# Reshaping a nanobody against a helix-turn-helix domain

A lone tryptophan, with its broad aromatic ring, sits on one helix of a small helix-turn-helix domain from Bacillota. That domain was the target for a 119-residue nanobody.

Target sequence: MNINILKTLMEKENISMYRLSKLSGIENKSIWNIVNNKRKDPQISTVVKIAKALDLTNDEFAELCGYRKDD

Starting nanobody: QVQLVESGGGLVQAGGSLRLSCAASGITVSTYNMGWYRQAPGKERELVAGIDTDPGFLYYADSVKGRFTISRDNAKNTVYLQMNSLKPEDTAVYYCAADRLSASSLDYWGQGTQVTVSS

In silico complex, binder last:
Amino acid sequence: MNINILKTLMEKENISMYRLSKLSGIENKSIWNIVNNKRKDPQISTVVKIAKALDLTNDEFAELCGYRKDD
Amino acid sequence: QVQLVESGGGLVQAGGSLRLSCAASGITVSTYNMGWYRQAPGKERELVAGIDTDPGFLYYADSVKGRFTISRDNAKNTVYLQMNSLKPEDTAVYYCAADRLSASSLDYWGQGTQVTVSS
Repeated sequence: MNINILKTLMEKENISMYRLSKLSGIENKSIWNIVNNKRKDPQISTVVKIAKALDLTNDEFAELCGYRKDD
Repeated sequence: QVQLVESGGGLVQAGGSLRLSCAASGITVSTYNMGWYRQAPGKERELVAGIDTDPGFLYYADSVKGRFTISRDNAKNTVYLQMNSLKPEDTAVYYCAADRLSASSLDYWGQGTQVTVSS
């Protein structure tokens, strides 16, 4: 998961780590570890919870995951 | 110009207490996610404690939970780390860091303060 993309999407929607934790149901410690550890790869189920909490489009989800077919 | 200046480190006996301070200038600490990191010799830097822009949303590493307390004084633009029941394994350089959840913002780091806990 691309942390810079995650931060951009959170800023776009004005969503704090607190709000993300509440919307996603992900525990506070996990949110802190994800946002402050730019090199960790969370589980796919965690990434999906974040994407749903941010109401991402399919294109935004692909960017968050670093997936582009033409790469 | 952004500066984060840590103070309050030093030599302390095991079981003792220290309070670290991170005085900020050039930013408003209440608009940043503020964190204390530590790095022991030969180890990776680790997040020890954090405080969100919402002050009720806190983080503590398992190794310090119940012993360390992060707090923020917005009037003094300062973040604190109260360290109680110190252990030799807490020996490290402690860094204050500021992170704004924005891809356009840079992370800011202090120069660090040494904490040494002797038995």

All structures and outcomes here are computational predictions, and none comes from an assay. Each candidate was built on and compared with the reference, the best design up to that point. Numbering is sequential along each chain rather than by an antibody scheme, and replacements are always in the binder.

## 1. I51P/D54E/Y59G/L101S

The first candidate changed three residues in the binder's CDR2 loop and one in CDR3. Their original contacts were unknown, because the starting design had no reliable pose on the target.

The replacements were predicted to impair binding. The candidate also lacked a dependable pose, so no contact could explain the result.

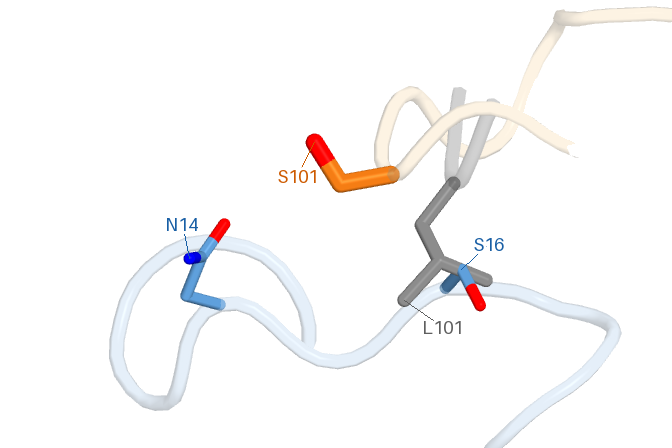
L101S near target N14 and S16, with the old binder overlaid on the new pose (old side chain gray, new orange, target residues blue). Each close-up shows one of several predicted models, with close polar atoms joined by dashes; only those that persist from model to model count as bonds in the text.

## 2. T53R/L58N/D99E/L101P

This set altered two residues each in CDR2 and CDR3, none with an established partner.

Predicted affinity decreased, and the placement remained uncertain. Proline restricts a loop's backbone, but its effect could not be separated from the others.

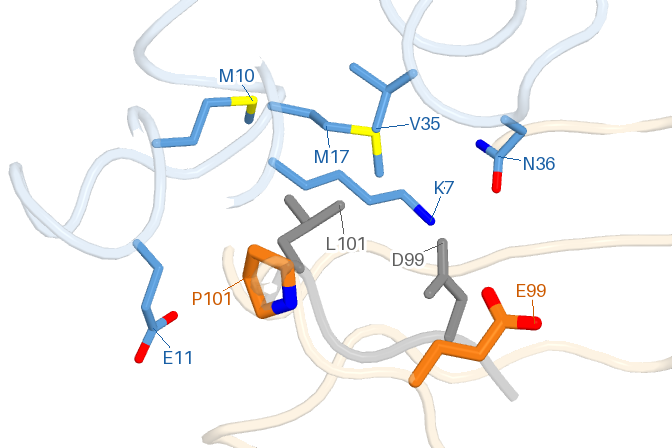
L101P and D99E with target K7, M10, E11, M17, V35 and N36.

## 3. S104H

A CDR3 serine with no known contact became histidine, a larger polar residue.

The candidate was predicted to bind more weakly. No credible pose emerged to show why, and the starting design stayed the reference.

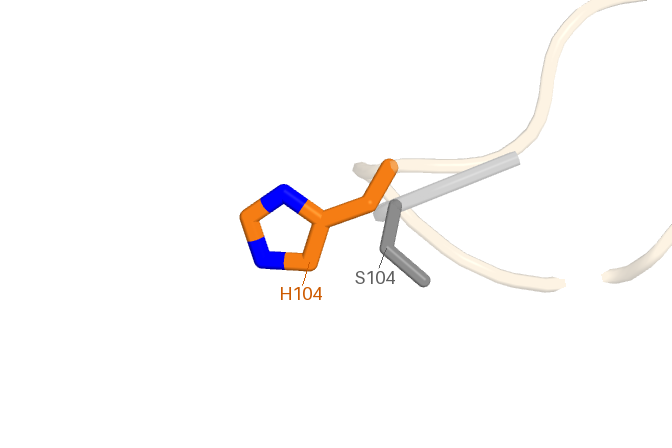
S104H, with no target residue near enough to draw.

## 4. F57W/Y59V/S104H

The same histidine was joined by a larger ring at CDR2 position 57 and a smaller side chain at 59. The old residues had no assignable contacts.

This combination was predicted to improve binding and became the reference. A defined interface appeared: binder W57 rested against target M17, Y18, N28 and W32, while binder V59 met target N28, K29 and W32. Binder H104 packed against target N4 and formed hydrogen bonds with it, including through the backbone.

Since S104H had not helped alone, the CDR2 pair probably mattered. A broad ring beside a compact valine may suit this largely nonpolar patch, although neither was tested singly.

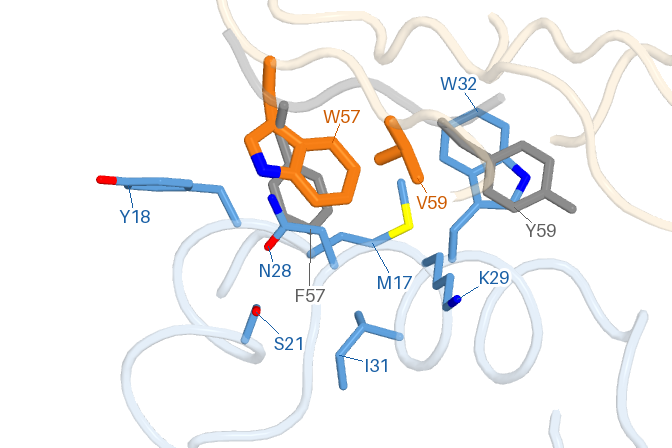
F57W and Y59V with target M17, Y18, N28, K29 and W32.

## 5. I51Y/D52Y/L101I

In CDR2, I51 grazed target W32, and D52 grazed target M17 and W32. In CDR3, L101 lay against target M10.

Predicted affinity fell sharply, and the pose became unreliable. Adjacent tyrosines may have crowded the approach to target W32, though the differently branched isoleucine could also have contributed.

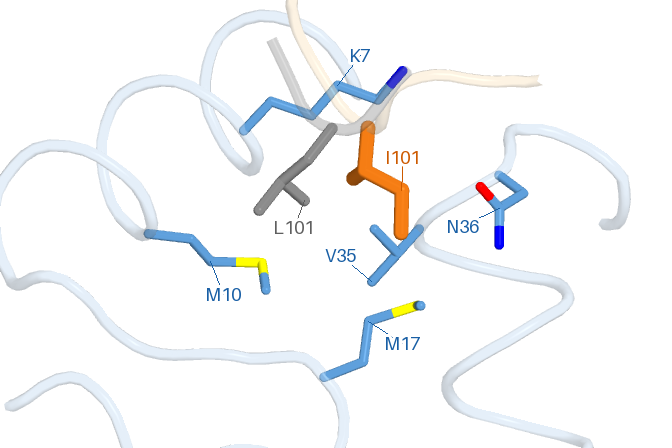
L101I overlaid on the earlier pose, with target K7, M10, M17 and V35.

## 6. G50N

Binder G50, in CDR2, made only slight contact with target W32.

Asparagine here was predicted to impair binding severely, leaving no trustworthy pose. Glycine has no side chain, so it probably left necessary room for the target's ring or allowed a particular backbone shape. A faint contact did not make a position free to change.

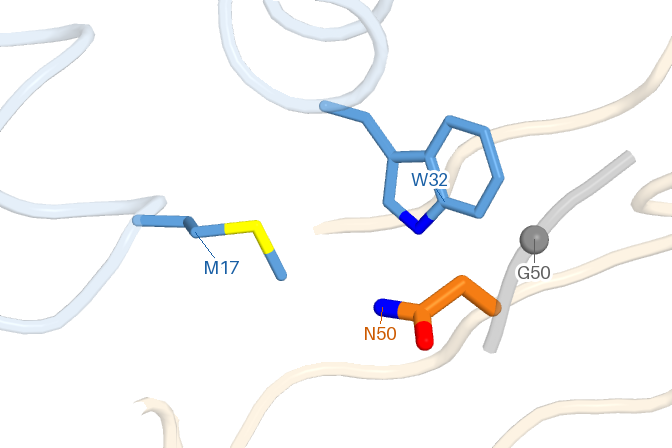
G50N with target M17 and W32.

## 7. I51G

This replacement removed the neighboring isoleucine side chain, at a position that brushed target W32.

The candidate was predicted to bind worse. G51 still brushed that tryptophan, but binder H104 lost a hydrogen bond to target N4, and binder D107 lost its salt bridge to target K38. An unfavorable approach between binder D62 and target E27 also disappeared. These distant effects suggested that isoleucine supported the nanobody's own shape.

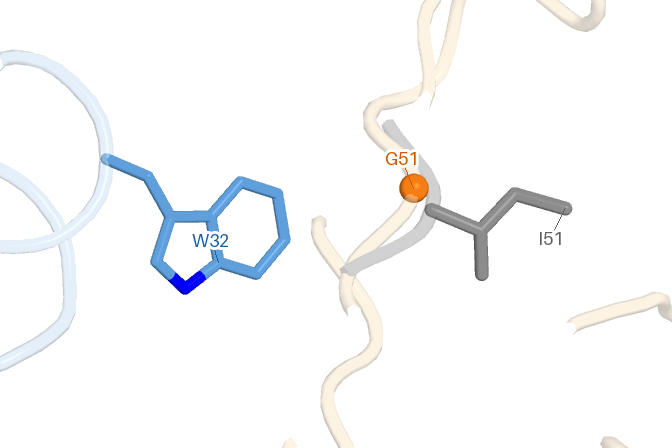
I51G beside target W32.

## 8. G35F/L101N/S102Y

G35 in CDR1 skimmed target W32. In CDR3, L101 packed against target M10, and S102 lightly touched target K7 and E11.

A large decrease in affinity was predicted, with no clear pose remaining. The added rings may have lacked space, and polar asparagine was probably a poor partner for methionine.

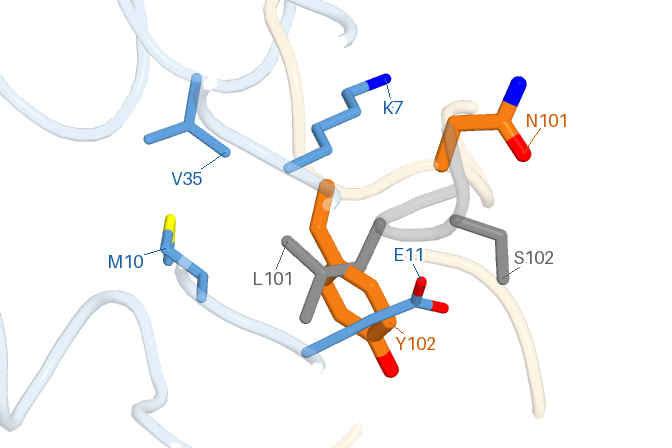
S102Y and L101N overlaid on the earlier pose, with target K7, M10, E11 and V35.

## 9. I51F/L58F/D99P/A103D

Binder I51 and L58 had glancing contacts with target W32 and N28, respectively. In CDR3, D99 leaned on target N36 and formed a salt bridge with target K38, while A103 sat against target N4.

The candidate was predicted to bind far more weakly and could not be placed reliably. Proline removed the charge that paired with the lysine, one plausible cause among four replacements.

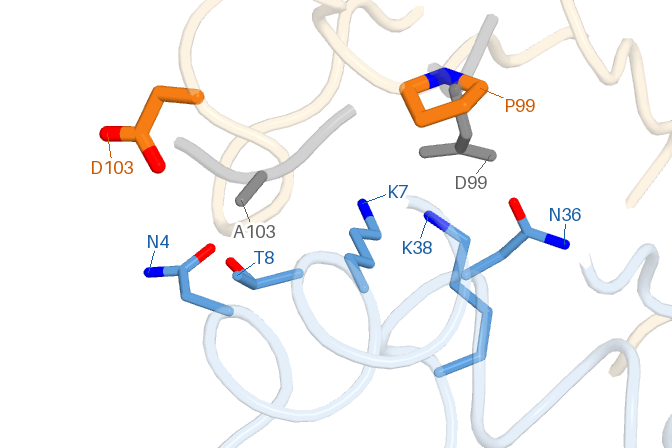
A103D and D99P overlaid on the earlier pose, with target N4, K7, T8, N36 and K38.

## 10. D107Y

Binder D107, late in CDR3, formed a salt bridge with K38 on a target loop.

Tyrosine was predicted to impair binding greatly, and the pose lost definition. The charge was gone, but the bulky ring may have been the greater problem, perhaps by disturbing CDR3.

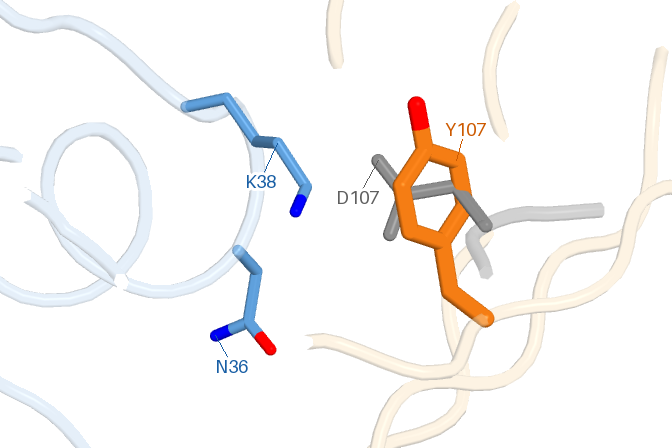
D107Y with target N36 and K38.

## 11. G50S/W57Y/A103S

Binder G50 bordered target W32, and binder A103 contacted target N4. Binder W57 covered target M17, Y18, N28 and W32.

Predicted affinity dropped steeply, with no dependable pose. Serine may have crowded position 50, as asparagine seemed to, and tyrosine offered less packing surface than tryptophan.

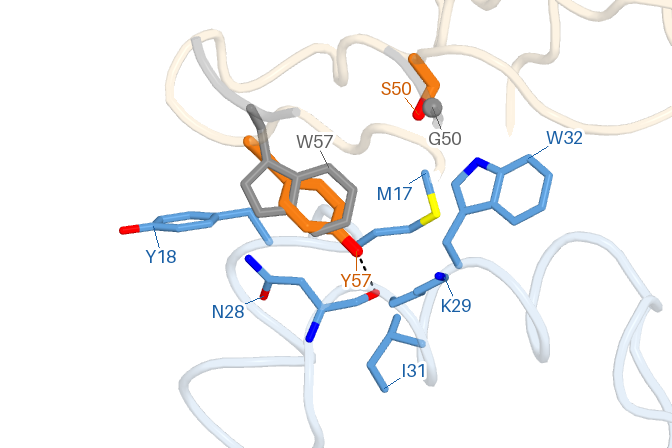
W57Y and G50S with target M17, Y18, N28, K29 and W32.

## 12. N33Q/W57F/V59Y

Binder N33, in CDR1, packed against target W32 and hydrogen-bonded to target N36. It was lengthened to glutamine, while binder W57 and V59, both adjoining target N28 and W32, reverted to their starting residues.

The candidate was predicted to bind much worse. Like the starting design, it had no settled pose, consistent with a need for the CDR2 pair, although glutamine may also have fitted poorly.

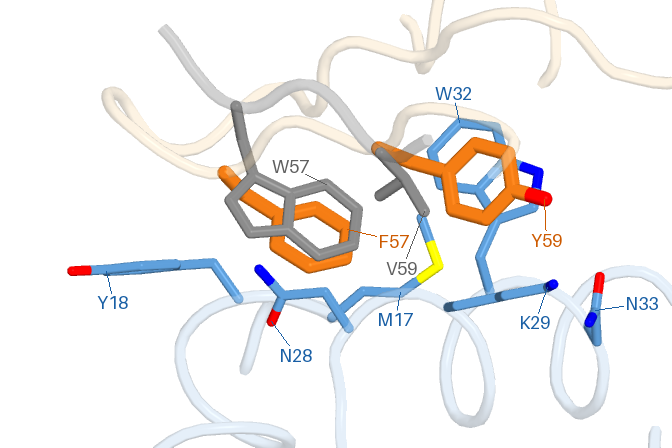
W57F and V59Y with target M17, Y18, N28, K29, W32 and N33.

## 13. N33D/W57F/V59Y

The same reversions were combined with aspartate in place of binder N33, the hydrogen-bond partner of target N36.

Predicted affinity again decreased greatly, and the pose was uncertain. Keeping asparagine's size did not rescue the combination. This pointed toward the shared reversions, though aspartate also added charge and removed a hydrogen-bond donor.

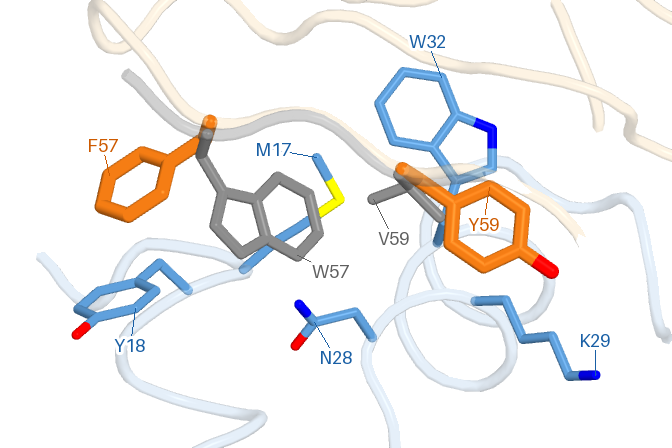
W57F and V59Y overlaid on the earlier pose, with target M17, Y18, N28, K29 and W32.

## 14. R100A

Binder R100, in CDR3, made a backbone hydrogen bond to target K7.

Alanine was predicted to bind more tightly, and this candidate became the reference. The backbone bond survived, while binder L101 lost its packing with target M10 and binder D107 its salt bridge with target K38. The contacts therefore did not explain the gain. Removing a positive charge near the target's lysines may have helped.

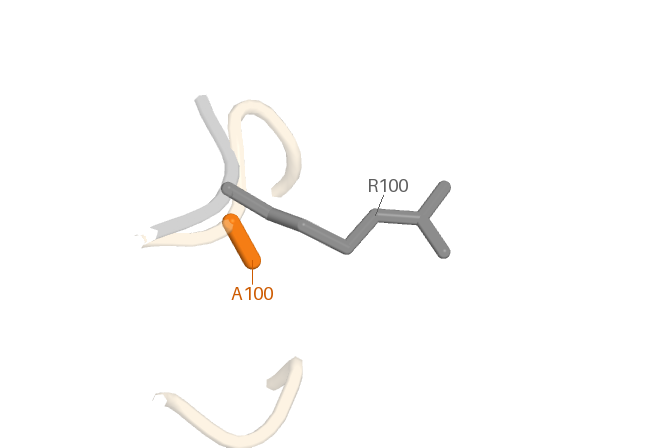
R100A, with no target residue close enough to show.

## 15. G50S/D52W/L101G/S102G

Binder G50 and D52 lay at the edge of target W32, with D52 also grazing target M17. Binder L101 and S102 now made only light contact with target K7 and E11.

These replacements were predicted to impair binding heavily, and no convincing pose remained. Added bulk may have obstructed CDR2, while consecutive glycines may have loosened CDR3.

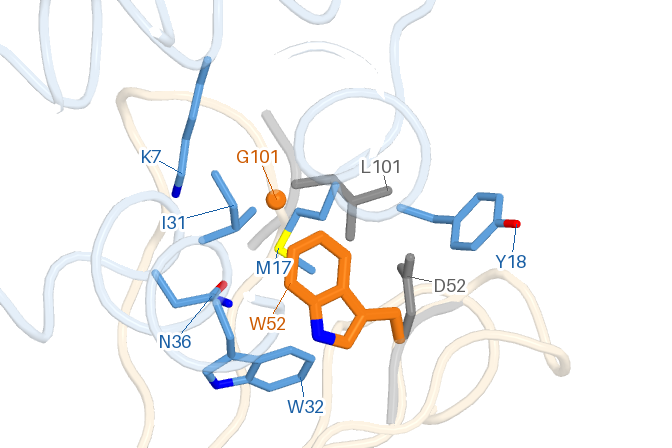
D52W and L101G overlaid on the earlier pose, with target K7, M17, Y18, W32 and N36.

## 16. T31R/M34V/L101M/D107T

In CDR1, T31 had no persistent target contact and M34 brushed target W32. In CDR3, L101 skimmed target K7 and E11, and D107 skimmed target K7.

Predicted affinity increased, making this the reference. Binder M101 packed against target M10 and V35, perhaps because its flexible, unbranched chain could settle onto that nonpolar patch. Binder R31 stayed out of steady contact, V34 still brushed target W32, and T107 lightly touched target K38.

Methionine was the most visible contributor, but its effect was not isolated. Position 107 evidently could do without a negative charge.

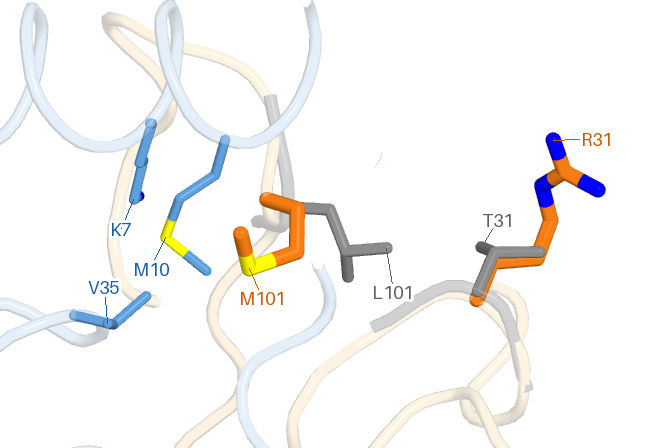
L101M and T31R with target K7, M10 and V35.

## 17. I51V/A100G/A103V

Binder I51 grazed target W32, binder A100 made the backbone bond to target K7, and binder A103 rested on target N4.

The candidate was predicted to bind more weakly. Those contacts all persisted, while binder V103 also reached target T8 and binder D52 gained packing with target M17. Extra contact thus did not ensure a better prediction. Greater flexibility at 100 or reduced support at 51 may have outweighed it.

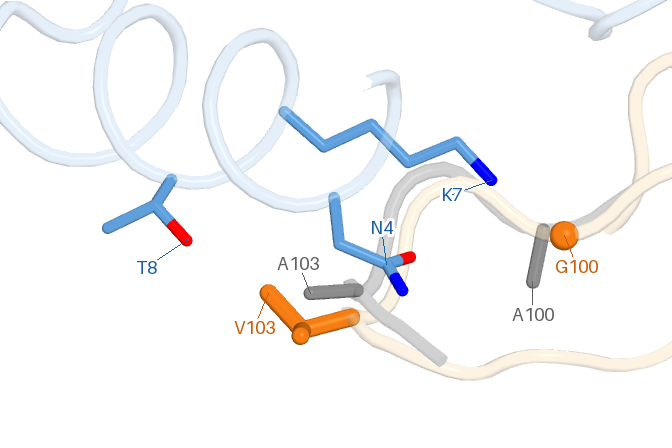
A103V and A100G with target N4, K7 and T8.

## 18. N33M/D52N/D99E

Binder N33 packed against target M17, W32 and N36 and hydrogen-bonded to the last. Binder D52 grazed target M17 and W32, while binder D99 touched target N36 and paired with target K38.

Predicted affinity decreased substantially. Binder M33 added packing with target V35 but lost the hydrogen bond, N52 kept the light contacts, and E99 left its partners for a salt bridge with target K7. Binder framework residue L47 also lost packing with target K29 and N33. The longer side chains may have displaced a closely fitted polar network.

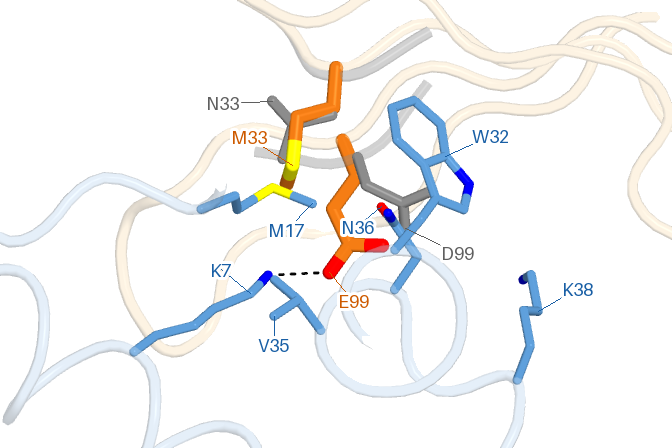
N33M and D99E with target K7, M17, W32, V35, N36 and K38.

## 19. V34G/G35L/V59K

Binder V34 and G35 both skirted target W32, and binder V59 packed against target N28, K29 and W32.

The candidate was predicted to bind far worse and had no secure pose. Lysine at 59 may have repelled target K29, and leucine, like phenylalanine earlier, may have been too large for position 35.

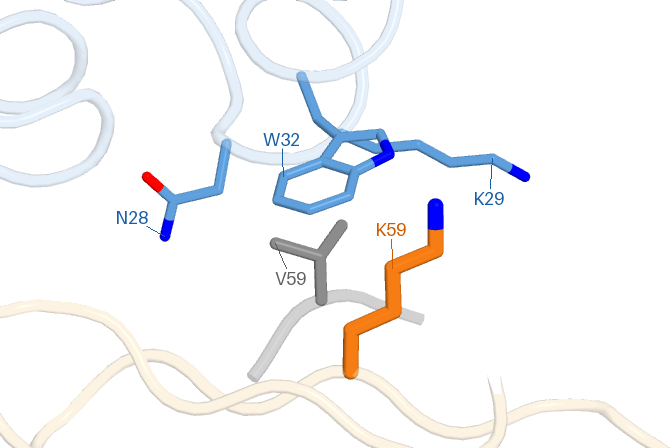
V59K with target N28, K29 and W32.

## What the predictions favor for this target

Candidate 16 was the best overall, carrying T31R/M34V/F57W/Y59V/R100A/L101M/S104H/D107T. It had a confidently modelled interface and was predicted to bind far better than the starting nanobody.

Final sequence: QVQLVESGGGLVQAGGSLRLSCAASGITVSRYNVGWYRQAPGKERELVAGIDTDPGWLVYADSVKGRFTISRDNAKNTVYLQMNSLKPEDTAVYYCAADAMSAHSLTYWGQGTQVTVSS

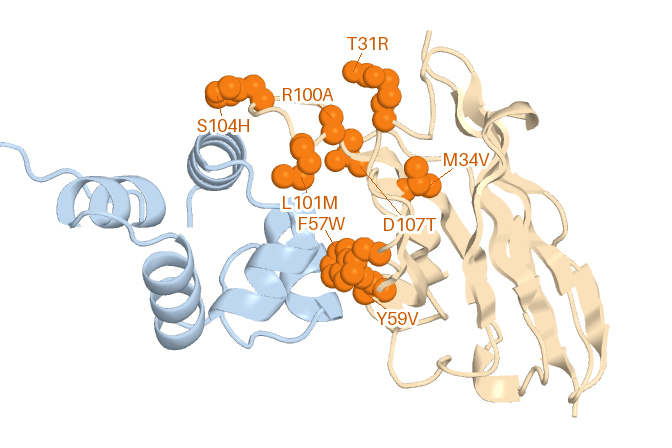
The final complex, with the target pale blue, the binder pale orange and side chains that differ from the start as orange spheres.

The predictions favored enclosing target W32 with a broad aromatic at binder 57, a compact nonpolar residue at 59, and a short amide at 33 that also hydrogen-bonded to target N36. The binder's framework completed this surface: Y37 hydrogen-bonded to target W32, L47 packed against it, D62 paired with target K29, and Y37 and W109 lay against target K38. These framework residues were never varied.

In CDR3, the favored design used a short acid at 99 for target K38, alanine at 100, and a flexible nonpolar chain at 101 for target M10 and V35. Binder A103 and H104 met target N4, while the backbone bond at 100 and a hydrogen bond from S105 held target K7.

The clearest things to avoid, from single replacements, were asparagine at binder 50, glycine at 51 and tyrosine at 107. Combined replacements argued more tentatively against bulk at 35 and 52, smaller rings at 57, and longer side chains at 33, 59 and 99. Above all, the predictions favored close packing around the target's tryptophan, with glycines at binder 35 and 50 apparently leaving it room.